The target is a methylated-DNA-[protein]-cysteine S-methyltransferase DNA binding domain-containing protein from Bacteria, and the binder is a 63-residue minibinder.

Target sequence: MTLSWRPKLINWLMTLKDRVYKLTSRIPKGKVTTYGAIAKKLGVGSARPIGNILHVNPYAPKVPCHRVVSSTGRLAKNFGAPGKIATHAKLLRAEGVTVTNNRVSLKKYLWTP

Starting binder sequence: EKITREEVLEFIRLFFSGLEAEADRILERAESLGASAEEFLRIVKESGVDPDTYALMKKFLNQ

A model of the two together, with the target as the first chain:
Amino acid sequence: MTLSWRPKLINWLMTLKDRVYKLTSRIPKGKVTTYGAIAKKLGVGSARPIGNILHVNPYAPKVPCHRVVSSTGRLAKNFGAPGKIATHAKLLRAEGVTVTNNRVSLKKYLWTP
Amino acid sequence: EKITREEVLEFIRLFFSGLEAEADRILERAESLGASAEEFLRIVKESGVDPDTYALMKKFLNQ
Repeated sequence: MTLSWRPKLINWLMTLKDRVYKLTSRIPKGKVTTYGAIAKKLGVGSARPIGNILHVNPYAPKVPCHRVVSSTGRLAKNFGAPGKIATHAKLLRAEGVTVTNNRVSLKKYLWTP
Repeated sequence: EKITREEVLEFIRLFFSGLEAEADRILERAESLGASAEEFLRIVKESGVDPDTYALMKKFLNQ
């Protein structure tokens, strides 16, 4: 086949973003997951692209990117905008999640997709 | 004329900033200049794009 590769690549990347947002929407209120857990579910080899996609999430709070934390439970330093880690913590606390030193207990709050 | 390193980096910036239509125009230009998907992705790798972003895009070749 000699079909154009351009539409296939751009559509593949756009589908990935949609899948990230849809999976994030499944995280229950009061629970969290990790960038790595999302990456593993979607067959992506690392967590960094997931973080990048969630950083530009245009659907907050409907797509609840605040429910995604690091593999050690740390909150995003630049949640939605530079220096907004306090906003990340505020949103989680409003859902009943305990945040201590910008970290949440994965033992207590982890939800795995 | 060939797609440049700077244009490839701009594609990455635009796509991951939510400006997908703008990013697609860069891909359109790359294709019009005769680049294959493999050549475009090689330039992504060589342009200093972080290894995780490159690895993500490389999975497209395995489709």

All structures and binding outcomes described here were computed; none was measured.

The first candidate carried the edit L27V, made in the starting design, which served as the first parent. Leu27 sits on the binder's second helix, where it lay against Trp5, Arg6, Leu9 and Ile10 of the target. For the binder carrying L27V, the association with the target was predicted to be disfavored relative to the parent, which was retained. The model gave no reliable placement for Val27, so its contacts cannot be read. Valine keeps the nonpolar character but is smaller, and the loss of nonpolar surface is a likely reason.

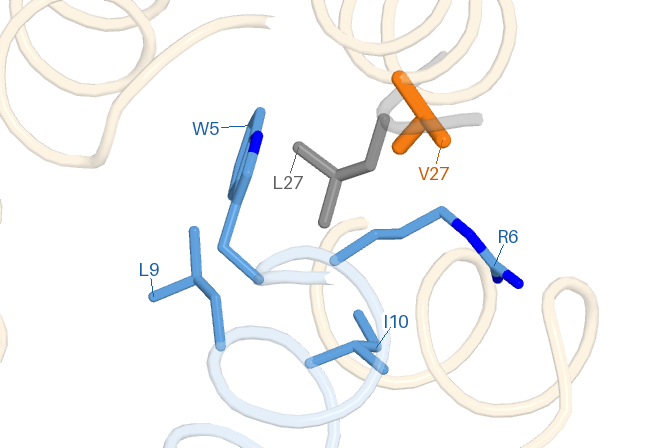
Close-up of L27V laid onto the earlier design's pose, with the old side chain in gray, the new one in orange and target residues Trp5, Arg6, Leu9 and Ile10 in blue. Dashes in these pictures mark polar contacts in a single prediction; only those that persist from model to model count as bonds in the text.

The next candidate carried S36F. Ser36 lies in the loop before the binder's third helix and made only marginal contact with the target's Trp5. The predicted interaction between the target and the S36F variant suffered badly, and the parent stayed unchanged. No trustworthy pose was obtained for Phe36. The side chain is far larger than that of serine, and this loop may have no room for it.

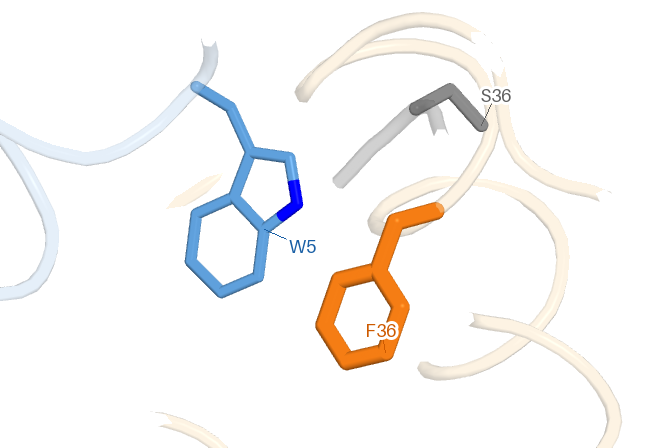
Close-up of S36F beside target residue Trp5.

The third candidate carried F60I. Phe60, on the binder's last helix, rested on Lys8, Leu9 and Trp12 of the target. The computed affinity of the F60I variant, set against the parent, came out ahead, and F60I was carried forward. Ile60 touched the same three target residues, while the binder shifted in its pose. Binder Phe15 moved off Ile10, Met14 and Lys17 and onto Leu9 and Trp12, and binder Phe16 gained contact with Pro49. A smaller side chain that is still nonpolar may let the helix settle better here, although the shift makes the gain hard to assign to position 60 alone.

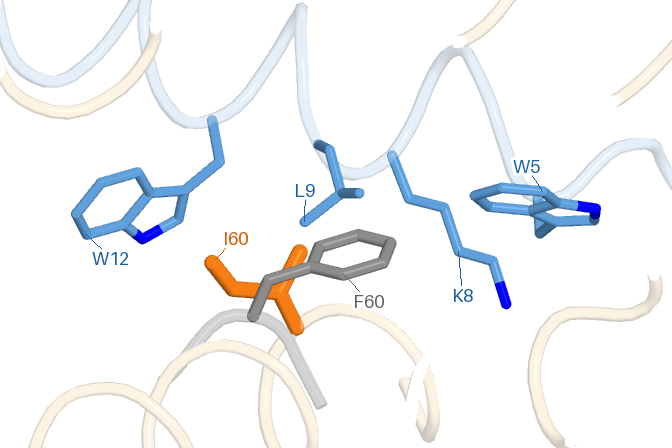
Close-up of F60I with target residues Trp5, Lys8, Leu9 and Trp12.

The candidate after that carried E20S. In the new parent, Glu20 on the binder's second helix formed a salt bridge with the target's Lys17 and also touched Leu13 and Met14. In terms of binding the target, E20S presumably made the binder inferior to the parent, and it was not kept. Ser20 retained contact with Leu13 only, though binder Phe16 gained one with Arg48. Serine carries no charge, so the lost pairing with Lys17 is the probable cause.

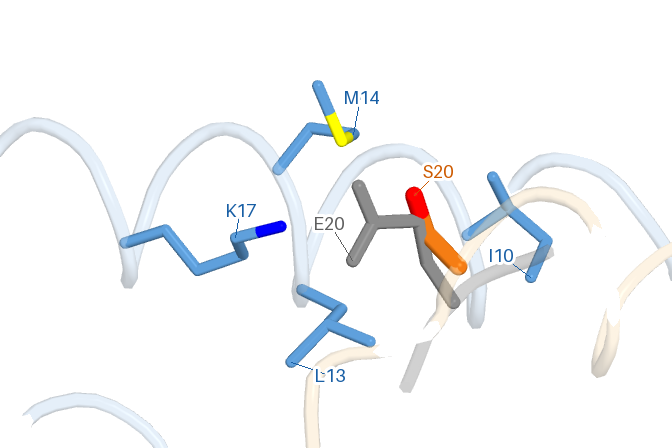
Close-up of E20S with target residues Ile10, Leu13, Met14 and Lys17.

The next edit was M57V. Met57, on the binder's fourth helix, lay against the target's Leu9. For the binder carrying M57V, the association with the target was predicted to be on par with the parent, which was left as it was. Val57 is shorter and hardly reached Leu9. The weakened contact apparently mattered little, which suggests that this position contributes only modestly.

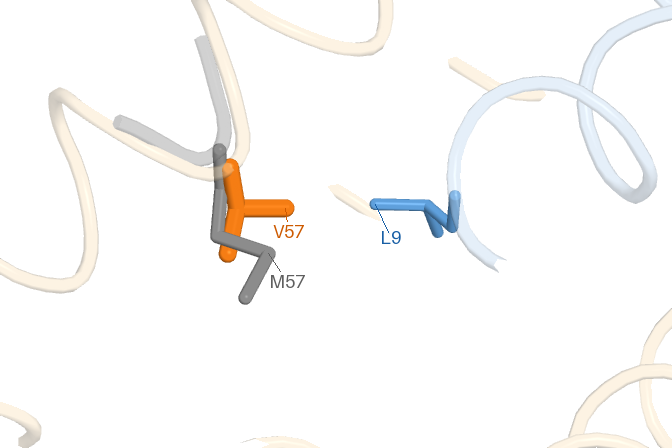
Close-up of M57V with target residue Leu9.

R13K followed. Arg13, on the binder's first helix, had no lasting contact with the target. The interaction between the target and the R13K variant was nonetheless predicted to suffer, and the edit was dropped. Lys13 came only marginally near Asn52, but the whole pose moved. Binder Phe15 lost Leu9 and Leu13, and Phe16 lost Pro49, while binder Ile3 gained Pro7 and Ile10 and Val8 gained Arg6. The edit preserves the positive charge, and the direct contacts at position 13 do not explain the result.

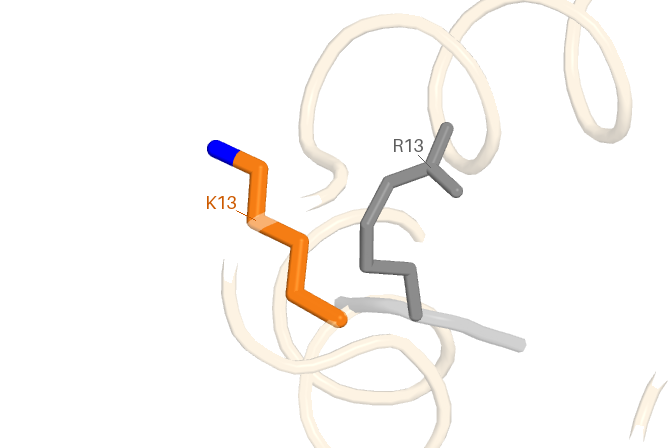
Close-up of R13K, with no target residue near enough to be drawn.

The next candidate combined F15W, G18V and E31W. Phe15, on the binder's first helix, touched Leu9, Trp12 and Leu13 of the target. Gly18, in the loop that follows, made a backbone hydrogen bond to Lys17. Glu31, on the second helix, hydrogen-bonded to Ser4 and formed a salt bridge with Arg6. The modelled affinity of the triple variant, set against the parent, came out even, and the parent was kept. Trp15 stayed on Trp12 and Leu13 and hydrogen-bonded to the backbone of Leu9; Val18 touched Lys17, Asn52 and Ile53; and Trp31 exchanged its polar contacts for Trp5. Elsewhere, binder Phe16 gained Arg48 and Leu61 lost a backbone hydrogen bond to Lys8. New nonpolar contacts may have offset the lost polar ones, but the three effects cannot be separated.

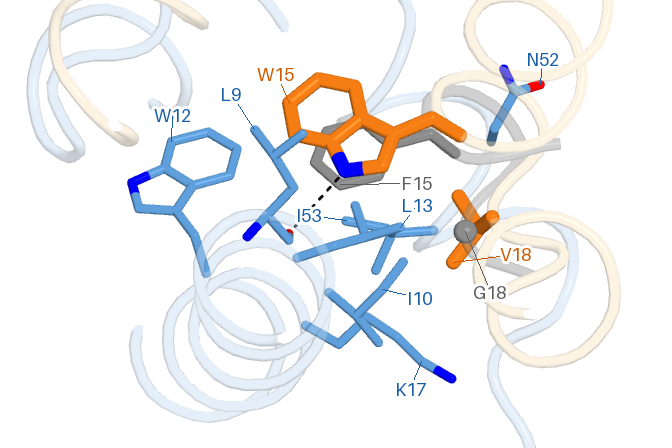
Close-up of F15W and G18V with target residues Leu9, Ile10, Trp12, Leu13, Lys17, Asn52 and Ile53.

The candidate that followed returned to position 60 with I60E. Ile60 of the parent rested on Lys8, Leu9 and Trp12. In terms of binding the target, I60E presumably made the binder inferior to the parent, so Ile60 remained. Glu60 kept only Trp12, with a hydrogen bond to it, and the pose shifted. Binder Phe15 lost Leu9, and Phe16 lost both Pro49 and its backbone hydrogen bond to Asn52, against gains by Phe11 on Leu13 and Leu56 on Val44. A charged side chain is probably a poor substitute for a nonpolar one beside Leu9 and Trp12.

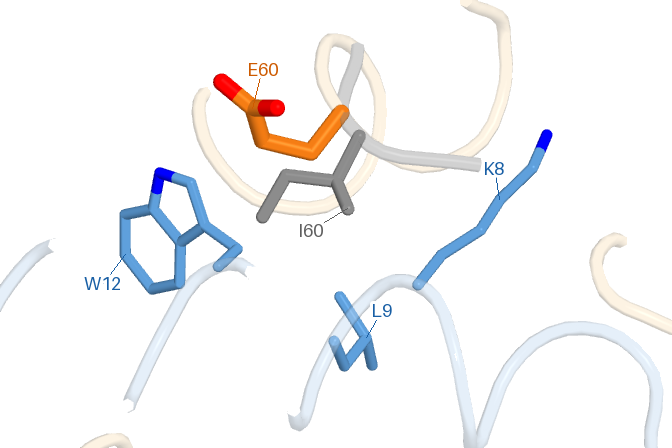
Close-up of I60E with target residues Lys8, Leu9 and Trp12.

The next candidate combined R13K, E38D and M57V. In the parent, neither Arg13 nor Glu38, the latter on the binder's third helix, had a lasting contact with the target, and Met57 touched Leu9. For the binder carrying all three edits, the association with the target was predicted to be favored over the parent, and the trio was carried forward. Lys13 now made a backbone hydrogen bond to Arg48, Asp38 still touched nothing, and Val57 scarcely met Leu9. In a shifted pose, binder Ile3 gained Arg6 and Pro7 and Glu7 gained Ile10, while Phe15 lost Leu9 and Leu13 and Phe16 lost Pro49. R13K alone had been disfavored and M57V alone neutral, both in this same parent. The gain therefore came from E38D, never tried alone, or from the combination, and the contacts do not say which.

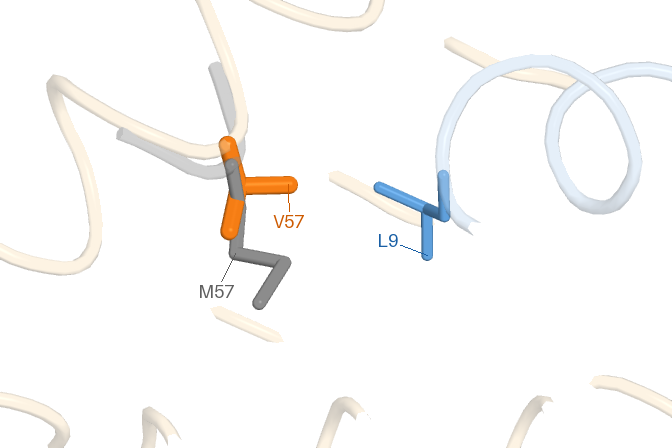
Close-up of M57V, from the candidate with R13K, E38D and M57V, with target residue Leu9.

Another triple followed: I3L, L14V and L33A. Ile3, near the start of the binder's first helix, touched Arg6, Pro7 and Ile10 and made a backbone hydrogen bond to Arg6. Leu14, on the same helix, lay against Leu13 and Asn52, with a backbone hydrogen bond to Arg48. Leu33, on the second helix, had no lasting target contact. The predicted interaction between the target and this variant suffered severely, and none of the three edits was kept. The model could not place the binder dependably, so no new contacts can be described. L14V and L33A both remove nonpolar bulk, which may have contributed, but no single edit can be blamed.

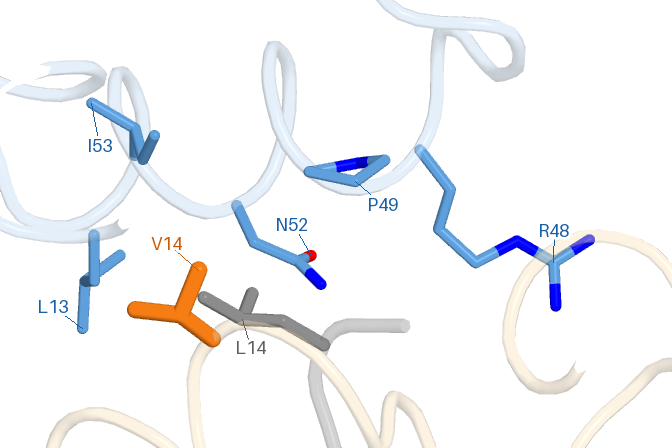
Close-up of L14V, from the candidate with I3L, L14V and L33A, with target residues Leu13, Arg48, Pro49, Asn52 and Ile53.

The next candidate carried I3K alone, replacing the same Ile3 and its contacts with Arg6, Pro7 and Ile10. The computed affinity of the I3K variant, set against the parent, came out ahead, and Lys3 was carried forward. Lys3 itself held no lasting contact with the target. Binder Thr4 took up contacts with Arg6 and Ile10, and Leu27 regained Trp5, while Val8 lost Trp5. These neighboring gains may compensate in part, but the contacts do not fully explain the improvement.

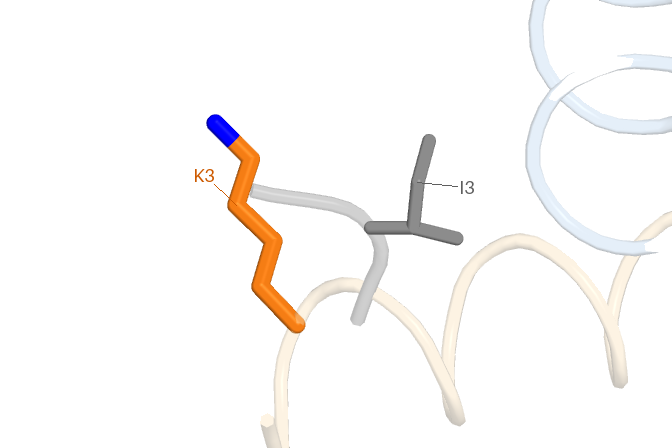
Close-up of I3K, with the old binder laid onto the new pose and no target residue near enough to be drawn.

L14F came next. Leu14 touched Leu13, Pro49 and Asn52 of the target and made a backbone hydrogen bond to Arg48. In terms of binding the target, L14F presumably made the binder superior to the parent, and it was carried forward. Phe14 reached Leu13, Asn52, Ile53 and Val56, with backbone hydrogen bonds to Arg48 and Asn52. Binder Ala37 also gained Trp5, whereas Leu27 lost Trp5, Glu31 its salt bridge with Arg6, and Leu61 its contact with Lys8. The larger aromatic side chain probably covers more of the nonpolar surface around Ile53 and Val56.

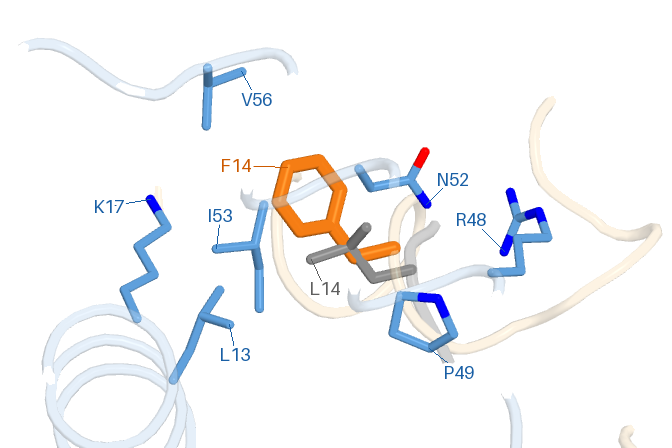
Close-up of L14F with target residues Leu13, Lys17, Arg48, Pro49, Asn52, Ile53 and Val56.

The following candidate carried L27D. In this parent, Leu27 had only a slight contact with the target's Trp5. For the binder carrying L27D, the association with the target was predicted to be strongly disfavored relative to the parent, and Leu27 stayed. Asp27 had no dependable placement. A negative charge in place of a nonpolar side chain is a plausible cause, though so thin a contact does not account for the size of the loss.

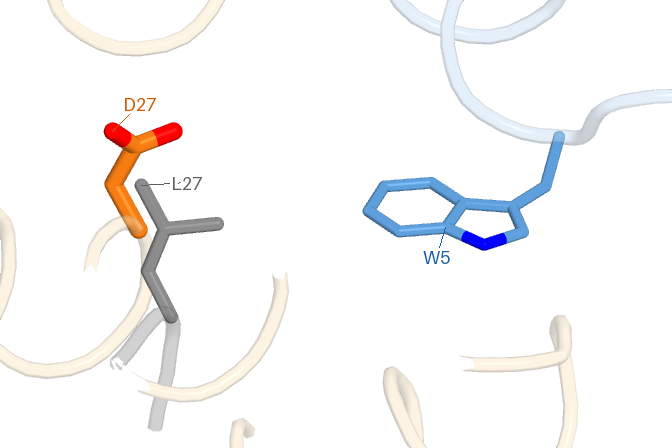
Close-up of L27D with target residue Trp5.

The next candidate combined E7D, F40D and I60R. Glu7, on the first helix, touched Ile10; Phe40, on the third, lay against Trp5 and Leu9; and Ile60 rested on Lys8, Leu9 and Trp12. The predicted interaction between the target and this variant suffered heavily, and the parent stood. None of the new side chains could be placed with confidence. Two of the edits put charge where nonpolar side chains had met the target, a likely contributor, but the shares cannot be divided.

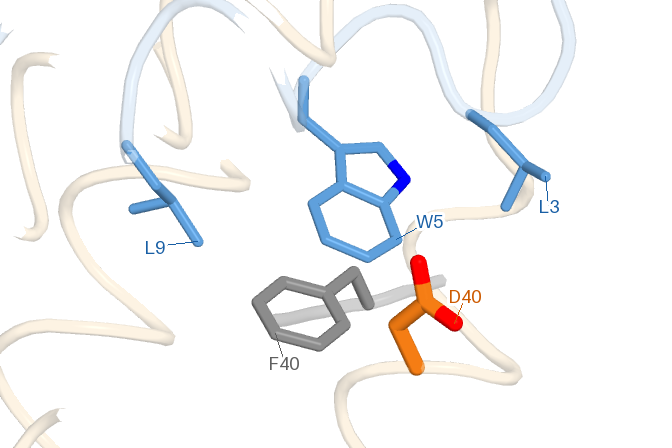
Close-up of F40D, from the candidate with E7D, F40D and I60R, laid onto the earlier design's pose, with target residues Leu3, Trp5 and Leu9.

V8W was tried next. Val8, on the first helix, touched Arg6 and Ile10. The modelled affinity of the V8W variant, set against the parent, came out far behind, and Val8 was retained. The pose of Trp8 was not reliable. Tryptophan is much bulkier than valine and may simply not fit there.

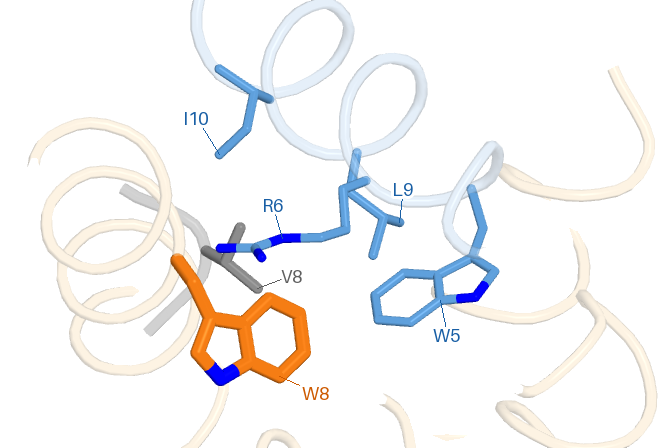
Close-up of V8W with target residues Trp5, Arg6, Leu9 and Ile10.

The last candidate carried E10I. Glu10, on the first helix, touched Leu13 and formed a salt bridge with Lys17. In terms of binding the target, E10I presumably made the binder far inferior to the parent, and it was rejected. Ile10 of the binder only grazed Leu13, and binder Phe14 lost its backbone hydrogen bond to Asn52. Isoleucine cannot pair with the charge of Lys17, which probably explains part of the loss.

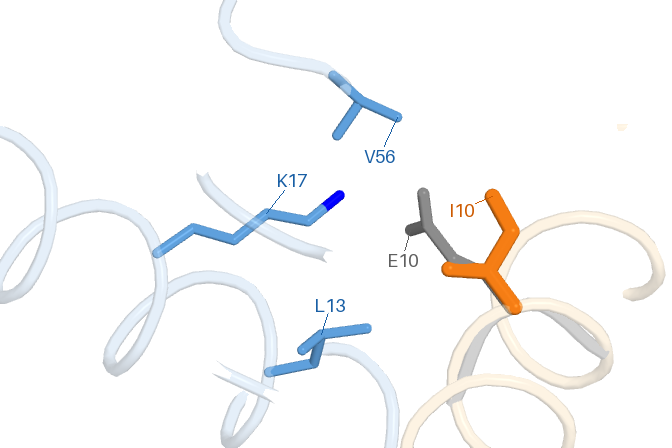
Close-up of E10I with target residues Leu13, Lys17 and Val56.

The best design overall was thus the parent that L14F had produced. It carries I3K, R13K, L14F, E38D, M57V and F60I, and it was predicted to bind far better than the starting design.

Final binder sequence: EKKTREEVLEFIKFFFSGLEAEADRILERAESLGASADEFLRIVKESGVDPDTYALVKKILNQ

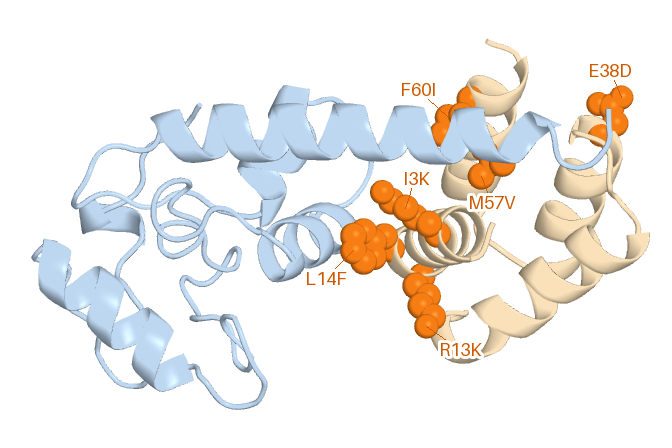
The whole final complex, with the target in pale blue, the binder in pale orange and the side chains that differ from the start shown as orange spheres.

Taken together, the predictions favor a binder that covers the target's nonpolar patch and answers its positive charges. Around Trp5, Leu9 and Trp12, the final model uses Phe11, Phe40, Leu56 and Ile60. Position 60 favors a compact nonpolar side chain: isoleucine was preferred to phenylalanine, glutamate was disfavored, and arginine appeared only in a triple that failed badly in the predictions. Position 14 favors a large aromatic that reaches Leu13, Ile53 and Val56. Position 27 favors leucine, since valine was worse and aspartate much worse, even though its direct contact is slight in the later models.

Acidic side chains suit positions 10 and 20. Glu10 pairs with Lys17, and Glu20, which paired with Lys17 earlier, pairs with Arg48 in the final model; an uncharged replacement was disfavored at each. Bulk is best avoided at positions 8 and 36, where tryptophan and phenylalanine, respectively, were strongly disfavored. Position 57 tolerates valine, and position 3 favors lysine over isoleucine for reasons the contacts leave open. The benefit of R13K, E38D and M57V is established only for the three together, and R13K should not be expected to help by itself.